# Shaping a minibinder for an algal deaminase domain

The target is a CMP/dCMP-type deaminase domain-containing protein from the green algal family Scenedesmaceae, and the sequence here may be just one domain of it. Its binding site is a set of strands rich in aromatic side chains, bordered by loops and a helix.

Target sequence: MHPQFRSKVMFACFTAETSFSFASAGDHTDTPSCCAERNLLAAWVARASRAGVPRHQVVHWVRRKAGGSITVWRHLADGSLGVSVPCVVCKAALARFDLRVTCMVAPGQWYCGRLTEPGAPTAKATSAQRRFKFKS

Starting binder, a helical design of 64 residues: SELRLLVRYIKIIIIFVVLGSERAKRRLRRIWRYENRELFLRAIEIVEKNSPGVRERALRVVSQ

A model of the two together, with the target as the first chain:
Amino acid sequence: MHPQFRSKVMFACFTAETSFSFASAGDHTDTPSCCAERNLLAAWVARASRAGVPRHQVVHWVRRKAGGSITVWRHLADGSLGVSVPCVVCKAALARFDLRVTCMVAPGQWYCGRLTEPGAPTAKATSAQRRFKFKS
Amino acid sequence: SELRLLVRYIKIIIIFVVLGSERAKRRLRRIWRYENRELFLRAIEIVEKNSPGVRERALRVVSQ
Repeated sequence: MHPQFRSKVMFACFTAETSFSFASAGDHTDTPSCCAERNLLAAWVARASRAGVPRHQVVHWVRRKAGGSITVWRHLADGSLGVSVPCVVCKAALARFDLRVTCMVAPGQWYCGRLTEPGAPTAKATSAQRRFKFKS
Repeated sequence: SELRLLVRYIKIIIIFVVLGSERAKRRLRRIWRYENRELFLRAIEIVEKNSPGVRERALRVVSQ
């Protein structure tokens, strides 16, 4: 197993760009966000702000930089690729940016499209998100 | 870093597997001709584990 894939790690990249981000439980114990997709979007929203993009244009600007598409994949403990369907929170964020998503829905089976369209894979809550619901 | 490049290659291979576009093929050829061929082969093996046939497809493209 390659050392950098010892734990389950998700990566998200704009399909047109080489940037990426990832999430792990340790990275976000004190914050609500722990998903690679949202970390990537937040980073590019910050870039839009630094570039002087007006607030009402940020979503469109980020979408243009992404080329309308994000690729999400997940490494399993054995180094192989696993199911990478965005969670319910990330699905909502990606829909706000009107992004197409490339993700694995079953071993060797990929989906490419908007997560709000017919035929899209069903988003699931993460274990952390389910724990929050049980506290209420 | 080598990790960043490996991740980039994995992304490019995933896009090739899903789309198979001429743009995706050109990206594979550029890596094969001008970039880190050994690391690219490692990335192919990672994707091959879950997408049988990707090695054959990718190597066919870069040999043309």

All structures and outcomes here come from computational predictions assessed at the interface, and none is measured.

The binder's first helix lays V7, I10, K11, I14 and V18 across a target surface that includes F11, W73 and W110. Its third helix brings I46, K49 and N50 to the target loop around S80 and L81. Each variant makes one change to the baseline, meaning the best design so far.

## I15Q

Problem: What happens when I15, in the binder's first helix, becomes glutamine?

Solution: Predicted binding is much stronger with I15Q, which becomes the baseline. Isoleucine rests against target T15, whereas glutamine only grazes target T15 and T71, and binder N50 loses its packing against target L81 and M104. A polar side chain may suit the two threonines better, but the contacts do not explain so large a gain.

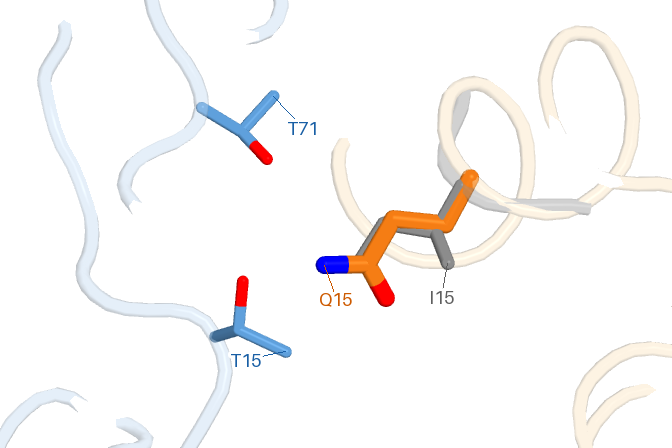
I15Q beside target T15 and T71, with the old side chain in gray, the new one in orange and target residues in blue. In every panel, a dashed line is a polar contact in that particular model; a bond that most other predictions lack is treated as absent in the text.

## I14F

Problem: How does phenylalanine fare in place of binder I14, in the same helix?

Solution: I14F scores far below the baseline. Isoleucine nestles among target T71, W73, L81 and W110, while the variant cannot be placed reliably on the target. The rigid ring is probably too large for that space.

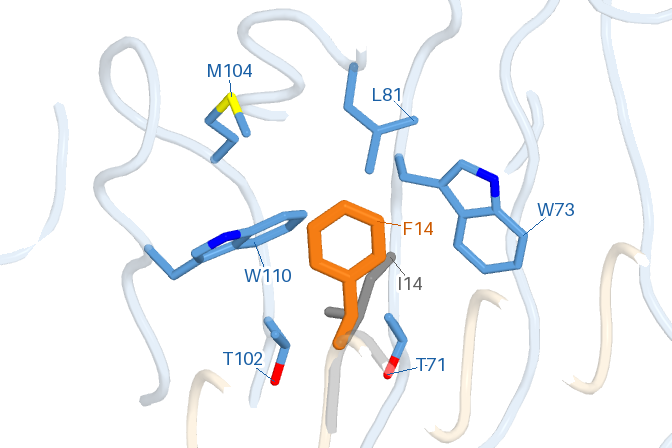
I14F overlaid on the baseline pose, among target T71, W73, L81 and W110.

## N50I

Problem: What follows from replacing N50, in the binder's third helix, with isoleucine?

Solution: By the model, N50I is far less likely to bind. Asparagine hydrogen-bonds to the backbone of target L81, and its own backbone bonds to that of target G108. The variant has no dependable binding position, perhaps because a hydrocarbon side chain cannot supply the first of these bonds.

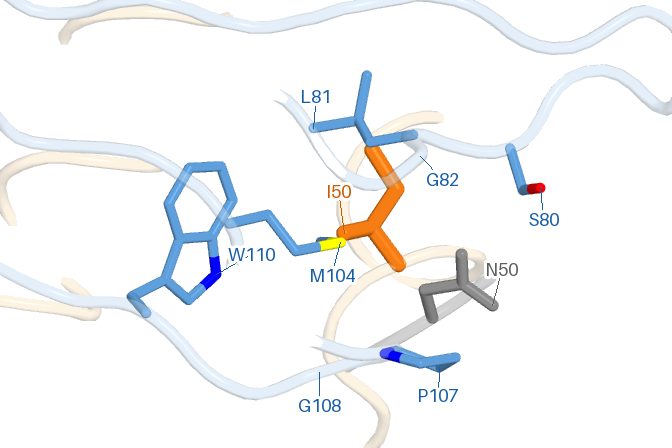
I50 of the N50I variant laid onto the baseline pose, near target L81, M104 and G108.

## V17A

Problem: What does alanine do at binder V17, in the first helix?

Solution: Computed binding goes down sharply with V17A. Valine only brushes target W110, yet trimming it leaves the complex uncertain. That light contact does not explain the loss, though valine may support neighbouring side chains or the binder's fold.

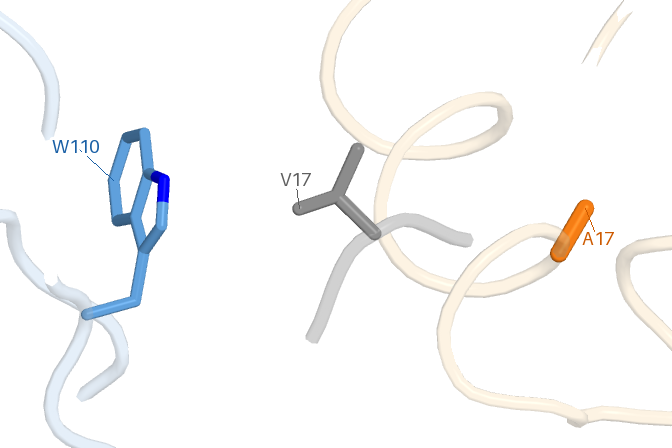
V17A superimposed on the baseline pose, beside target W110.

## K49L

Problem: How does leucine compare with K49 in the binder's third helix?

Solution: K49L is expected to hurt. Leucine still lies against target S80 but cannot make lysine's hydrogen bond to the backbone of target D78. New contacts elsewhere, including a salt bridge from binder R8 to target E17, apparently do not compensate.

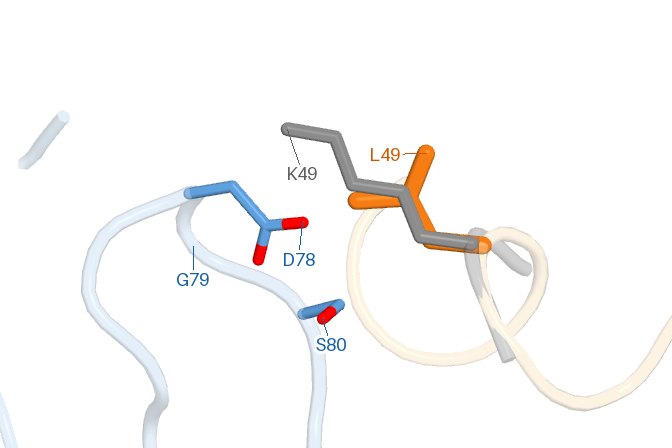
K49L beside target D78, G79 and S80.

## I14G

Problem: What happens when binder I14 becomes glycine?

Solution: Predicted binding is far weaker for I14G, and no reliable arrangement of the pair emerges. Glycine has no side chain to fill the space among target T71, W73, L81 and W110. Its flexibility may also loosen the first helix.

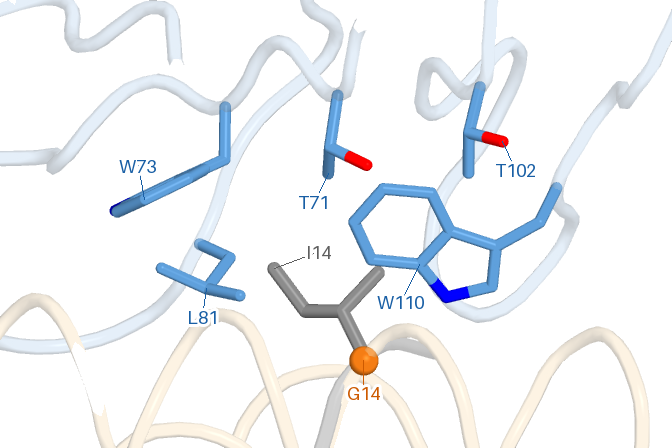
I14G laid onto the baseline pose, among target T71, W73, L81 and W110.

## Q15P

Problem: What is the effect of proline at binder Q15?

Solution: Q15P scores far below the baseline. Glutamine touches target T15 and T71 only lightly, yet the variant has no trustworthy placement. The likely cause lies within the binder, since proline lacks the backbone hydrogen that helical bonding needs and could distort the helix right beside I14.

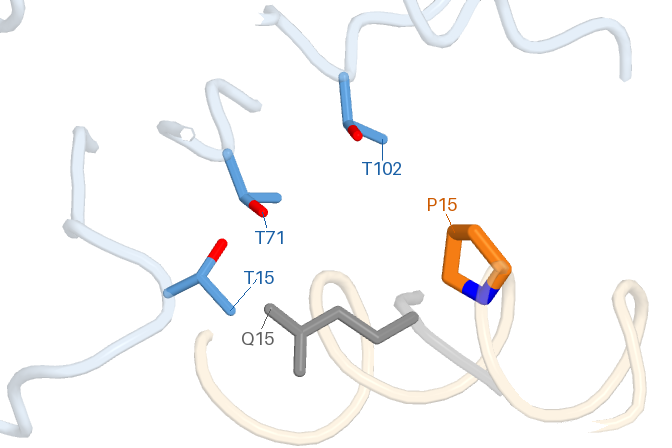
Q15P overlaid on the baseline pose, near target T15, T71 and T102.

## L5D

Problem: What is the effect of aspartate at binder L5, early in the first helix?

Solution: Computed binding goes up with L5D, making I15Q/L5D the baseline. Neither side chain keeps a steady contact with the target. Elsewhere, binder Q15 gains a hydrogen bond to target T71, and binder R27 gains one to the backbone of target T15, while the backbone bond between binder N50 and target G108 disappears. The benefit seems indirect, possibly because a negative charge suits the amino end of a helix.

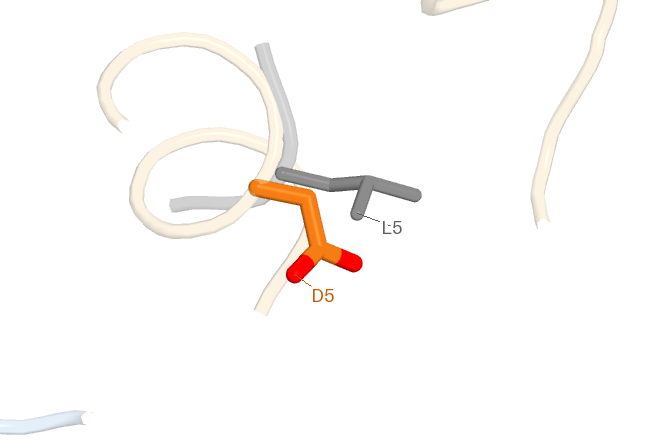
L5D on the binder, with no target residue close enough to be drawn.

## I46W

Problem: How does tryptophan fare at I46, in the binder's third helix?

Solution: I46W is much less likely to bind, by the model. Isoleucine sits against target L81, while tryptophan reaches target M1, F5, H75 and G79 instead. Binder N50 also picks up packing against target L81 and M104. The broader contact appears to be a poor substitute for isoleucine's compact fit.

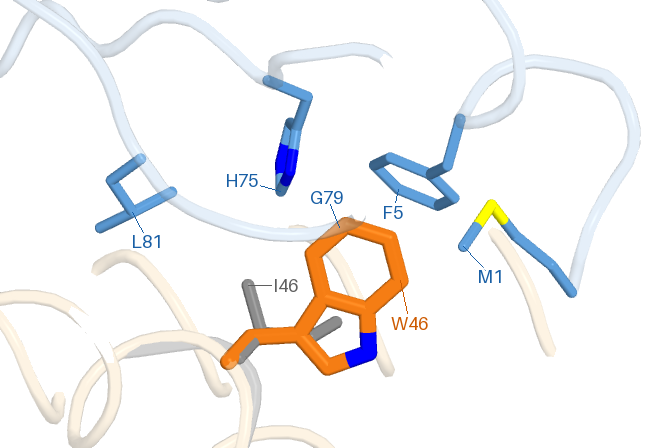
I46W with target M1, F5, H75, G79 and L81.

## N50F

Problem: What happens when phenylalanine replaces binder N50?

Solution: N50F makes predicted binding much weaker. The ring meets target S80, L81, M104 and P107, but the hydrogen bond to the target's L81 backbone is gone. Binder R4, I14 and R27 lose contacts too, suggesting that the ring both removes a polar anchor and shifts the binder.

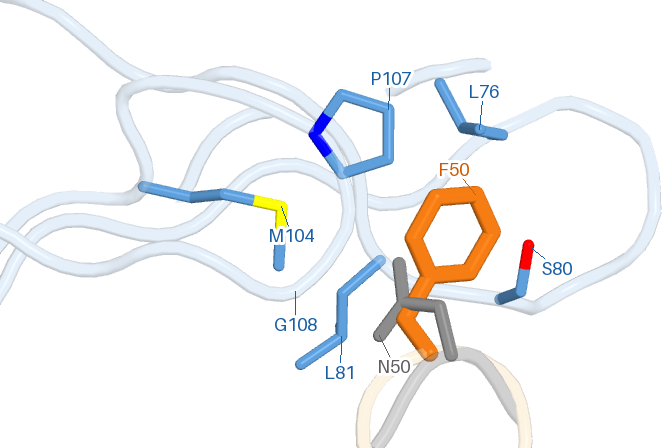
N50F among target S80, L81, M104 and P107.

## K49F

Problem: What does phenylalanine do in place of binder K49?

Solution: K49F scores below the baseline. It keeps contact with target S80 but gives up target G79 and the hydrogen bond to the target's D78 backbone, although binder N50 regains its bond to target G108. Leucine also forfeits the bond to target D78, which points to that bond as lysine's contribution.

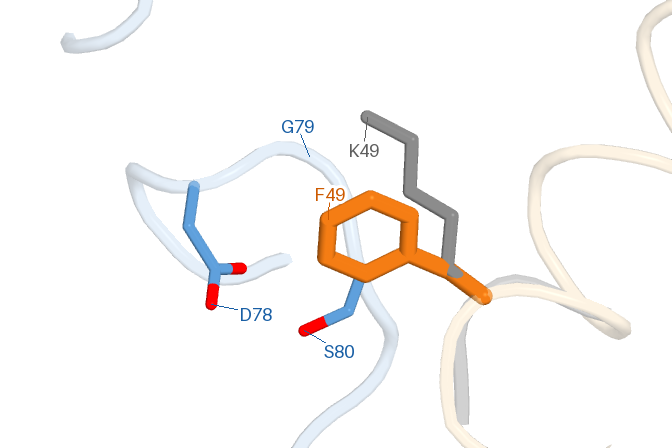
K49F next to target D78, G79 and S80.

## K11A

Problem: How does alanine compare with K11 in the binder's first helix?

Solution: Predicted binding is about the same with K11A, and the baseline keeps lysine. Alanine still meets target C13 and W73 but loses target T71 and a hydrogen bond to the backbone of target F14. Those contacts may be dispensable, or offset as binder R4 reaches target F20 and binder R23 forms a salt bridge with target E17.

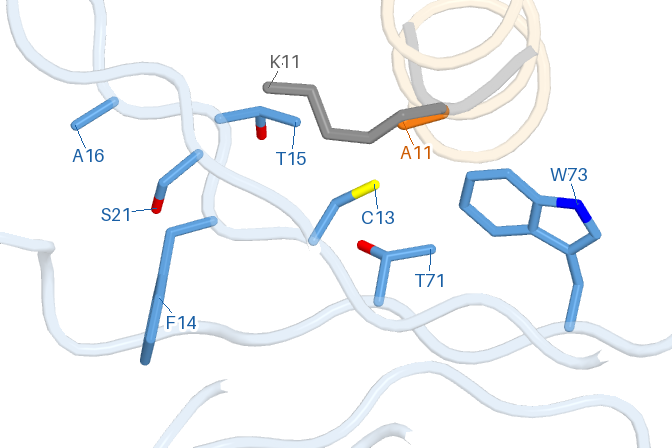
K11A near target C13, F14, T71 and W73.

## V18Y

Problem: What follows when V18, further along the binder's first helix, becomes tyrosine?

Solution: V18Y is expected to hurt a great deal. Valine fits against target T102 and W110, and tyrosine retains only the latter. Binder L19 gains contact with target C112, but binder K49 loses its bond to target D78. The larger side chain may nudge the binder out of position.

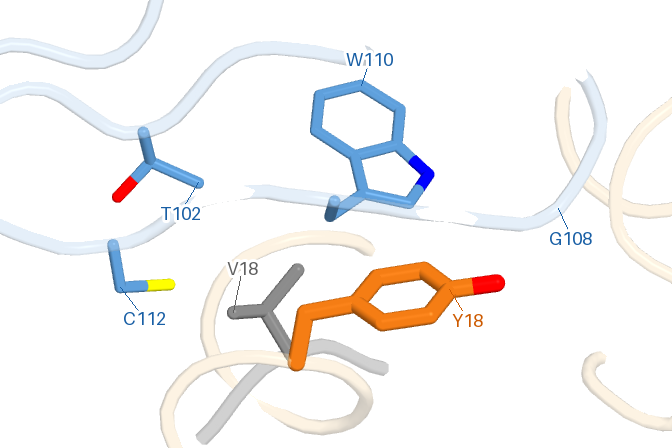
V18Y with target T102, W110 and C112.

## V47Y

Problem: How does tyrosine fare at V47, in the binder's third helix?

Solution: Computed binding drops steeply with V47Y. Valine just grazes target L81, whereas tyrosine presses against it and both packs with and hydrogen-bonds to target W110. Meanwhile, binder R4 and V7 lose target F22, and binder Q15 loses its bond to target T71. Making room for the ring seems to disturb the first helix.

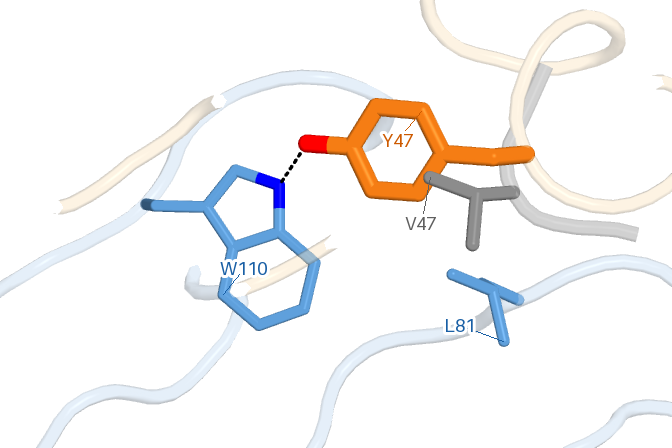
V47Y beside target L81 and W110.

## V7P

Problem: What happens when V7, in the binder's first helix, becomes proline?

Solution: Predicted binding is weaker with V7P. Proline keeps target F11 and W73 but trades target F22 for F5 and F20, while binder L3 loses target F5. The altered fit may be responsible, perhaps along with strain in the helix.

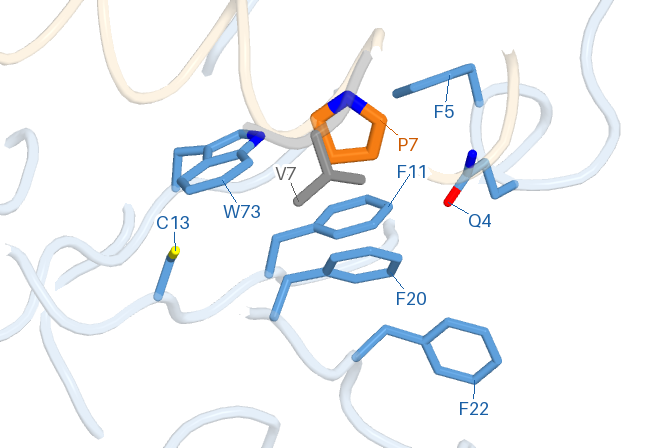
V7P among target F5, F11, F20, F22 and W73.

## V17A on I15Q/L5D

Problem: What does alanine do at binder V17 now that the baseline carries L5D?

Solution: V17A again scores far below the baseline, with no convincing docked position. Valine's slight touch on target W110 still offers little explanation, but the same result in both backgrounds is consistent with a structural role.

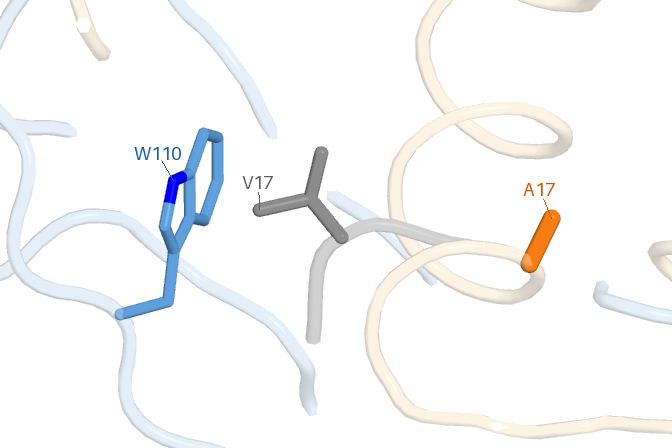
V17A laid onto the I15Q/L5D pose, beside target W110.

## V7I

Problem: How does isoleucine compare with binder V7?

Solution: By the model, V7I is less likely to bind. It retains target F11 and W73, but both it and binder R4 exchange target F22 for F20. Binder R27 loses its salt bridge to target E17, although binder R8 and K11 gain contacts. Proline here also loses target F22, so valine's shape may suit this aromatic cluster particularly well.

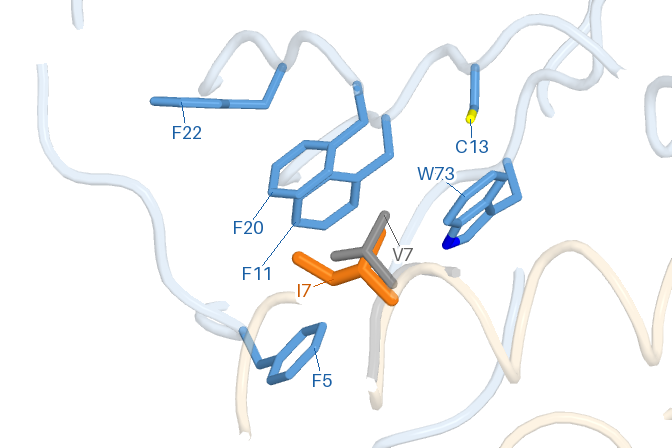
V7I among target F11, F20, F22 and W73.

## I14E

Problem: What is the effect of glutamate at binder I14?

Solution: Computed binding goes far down with I14E, and the binder's placement becomes uncertain. Isoleucine's site among target T71, W73, L81 and W110 is mostly nonpolar, so burying a charge there is probably costly. Together with phenylalanine and glycine, this suggests that both size and hydrophobicity matter.

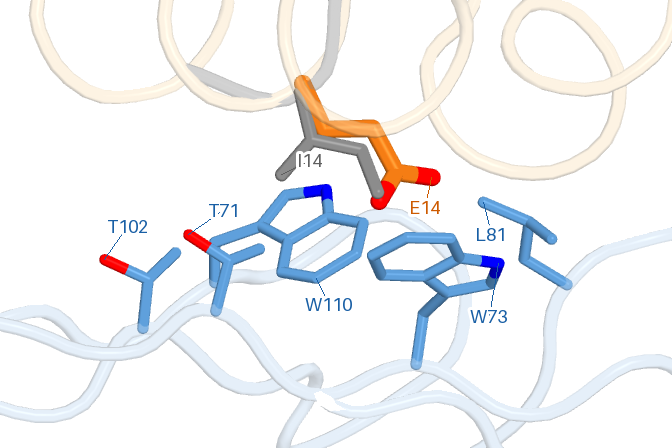
I14E overlaid on the baseline pose, among target T71, W73, L81 and W110.

## I46Q

Problem: What happens when binder I46 becomes glutamine?

Solution: I46Q is expected to hurt badly. Isoleucine's packing against target L81 gives way to glancing contacts with target F5, H75, G79, S80 and L81, and binder R4 loses target F22. As with tryptophan, the lost fit against target L81 is a plausible cause.

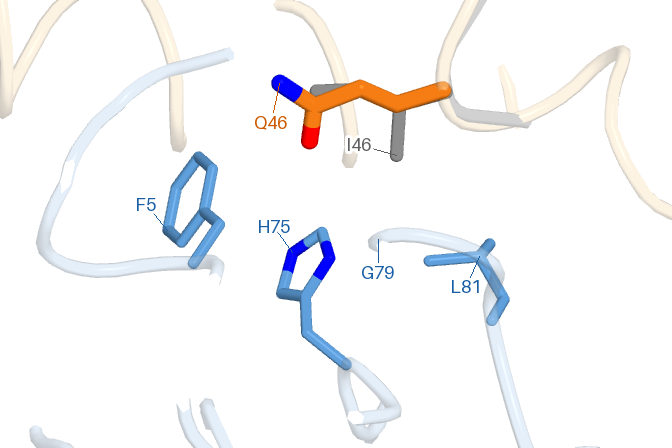
I46Q near target F5, H75, G79 and L81.

## The resulting design and what the target wants

The best design overall is I15Q/L5D, whose predicted binding is much stronger than that of the start and whose interface is modelled with confidence.

Its sequence: SELRDLVRYIKIIIQFVVLGSERAKRRLRRIWRYENRELFLRAIEIVEKNSPGVRERALRVVSQ

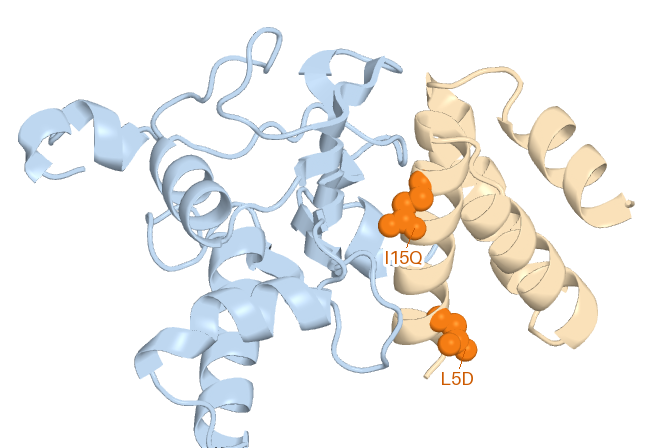
The whole complex, with the target in pale blue, the binder in pale orange and the I15Q/L5D side chains as orange spheres.

The predictions favor a helix that presents compact, branched hydrophobic side chains to the target's strands. Binder I14 fills the space among target T71, W73, L81 and W110, binder V7 meets target F11, F22 and W73, and binder V18 covers target T102 and W110. From the third helix, I46 fits against target L81. Valine is also strongly preferred to alanine at binder position 17, despite scant contact.

Around this core, the predictions favor polar side chains. Binder K49 and N50 bond to the backbone of target D78 and L81 respectively, and binder Q15 bonds to target T71. Binder R8 and R27 pair with target E17, though neither is tested directly. Aspartate is preferred to leucine at binder position 5, off the interface, and position 11 accepts either lysine or alanine.

The changes to avoid, by the model, are aromatic rings at binder positions 14, 18, 46 and 47, hydrophobic replacements for K49 or N50, glycine or glutamate at 14, glutamine at 46, and proline at 7 or 15. Even isoleucine for valine at 7 is disfavored. Added contacts seem to count for less than preserving the close fit of the core and the hydrogen bonds at its edge.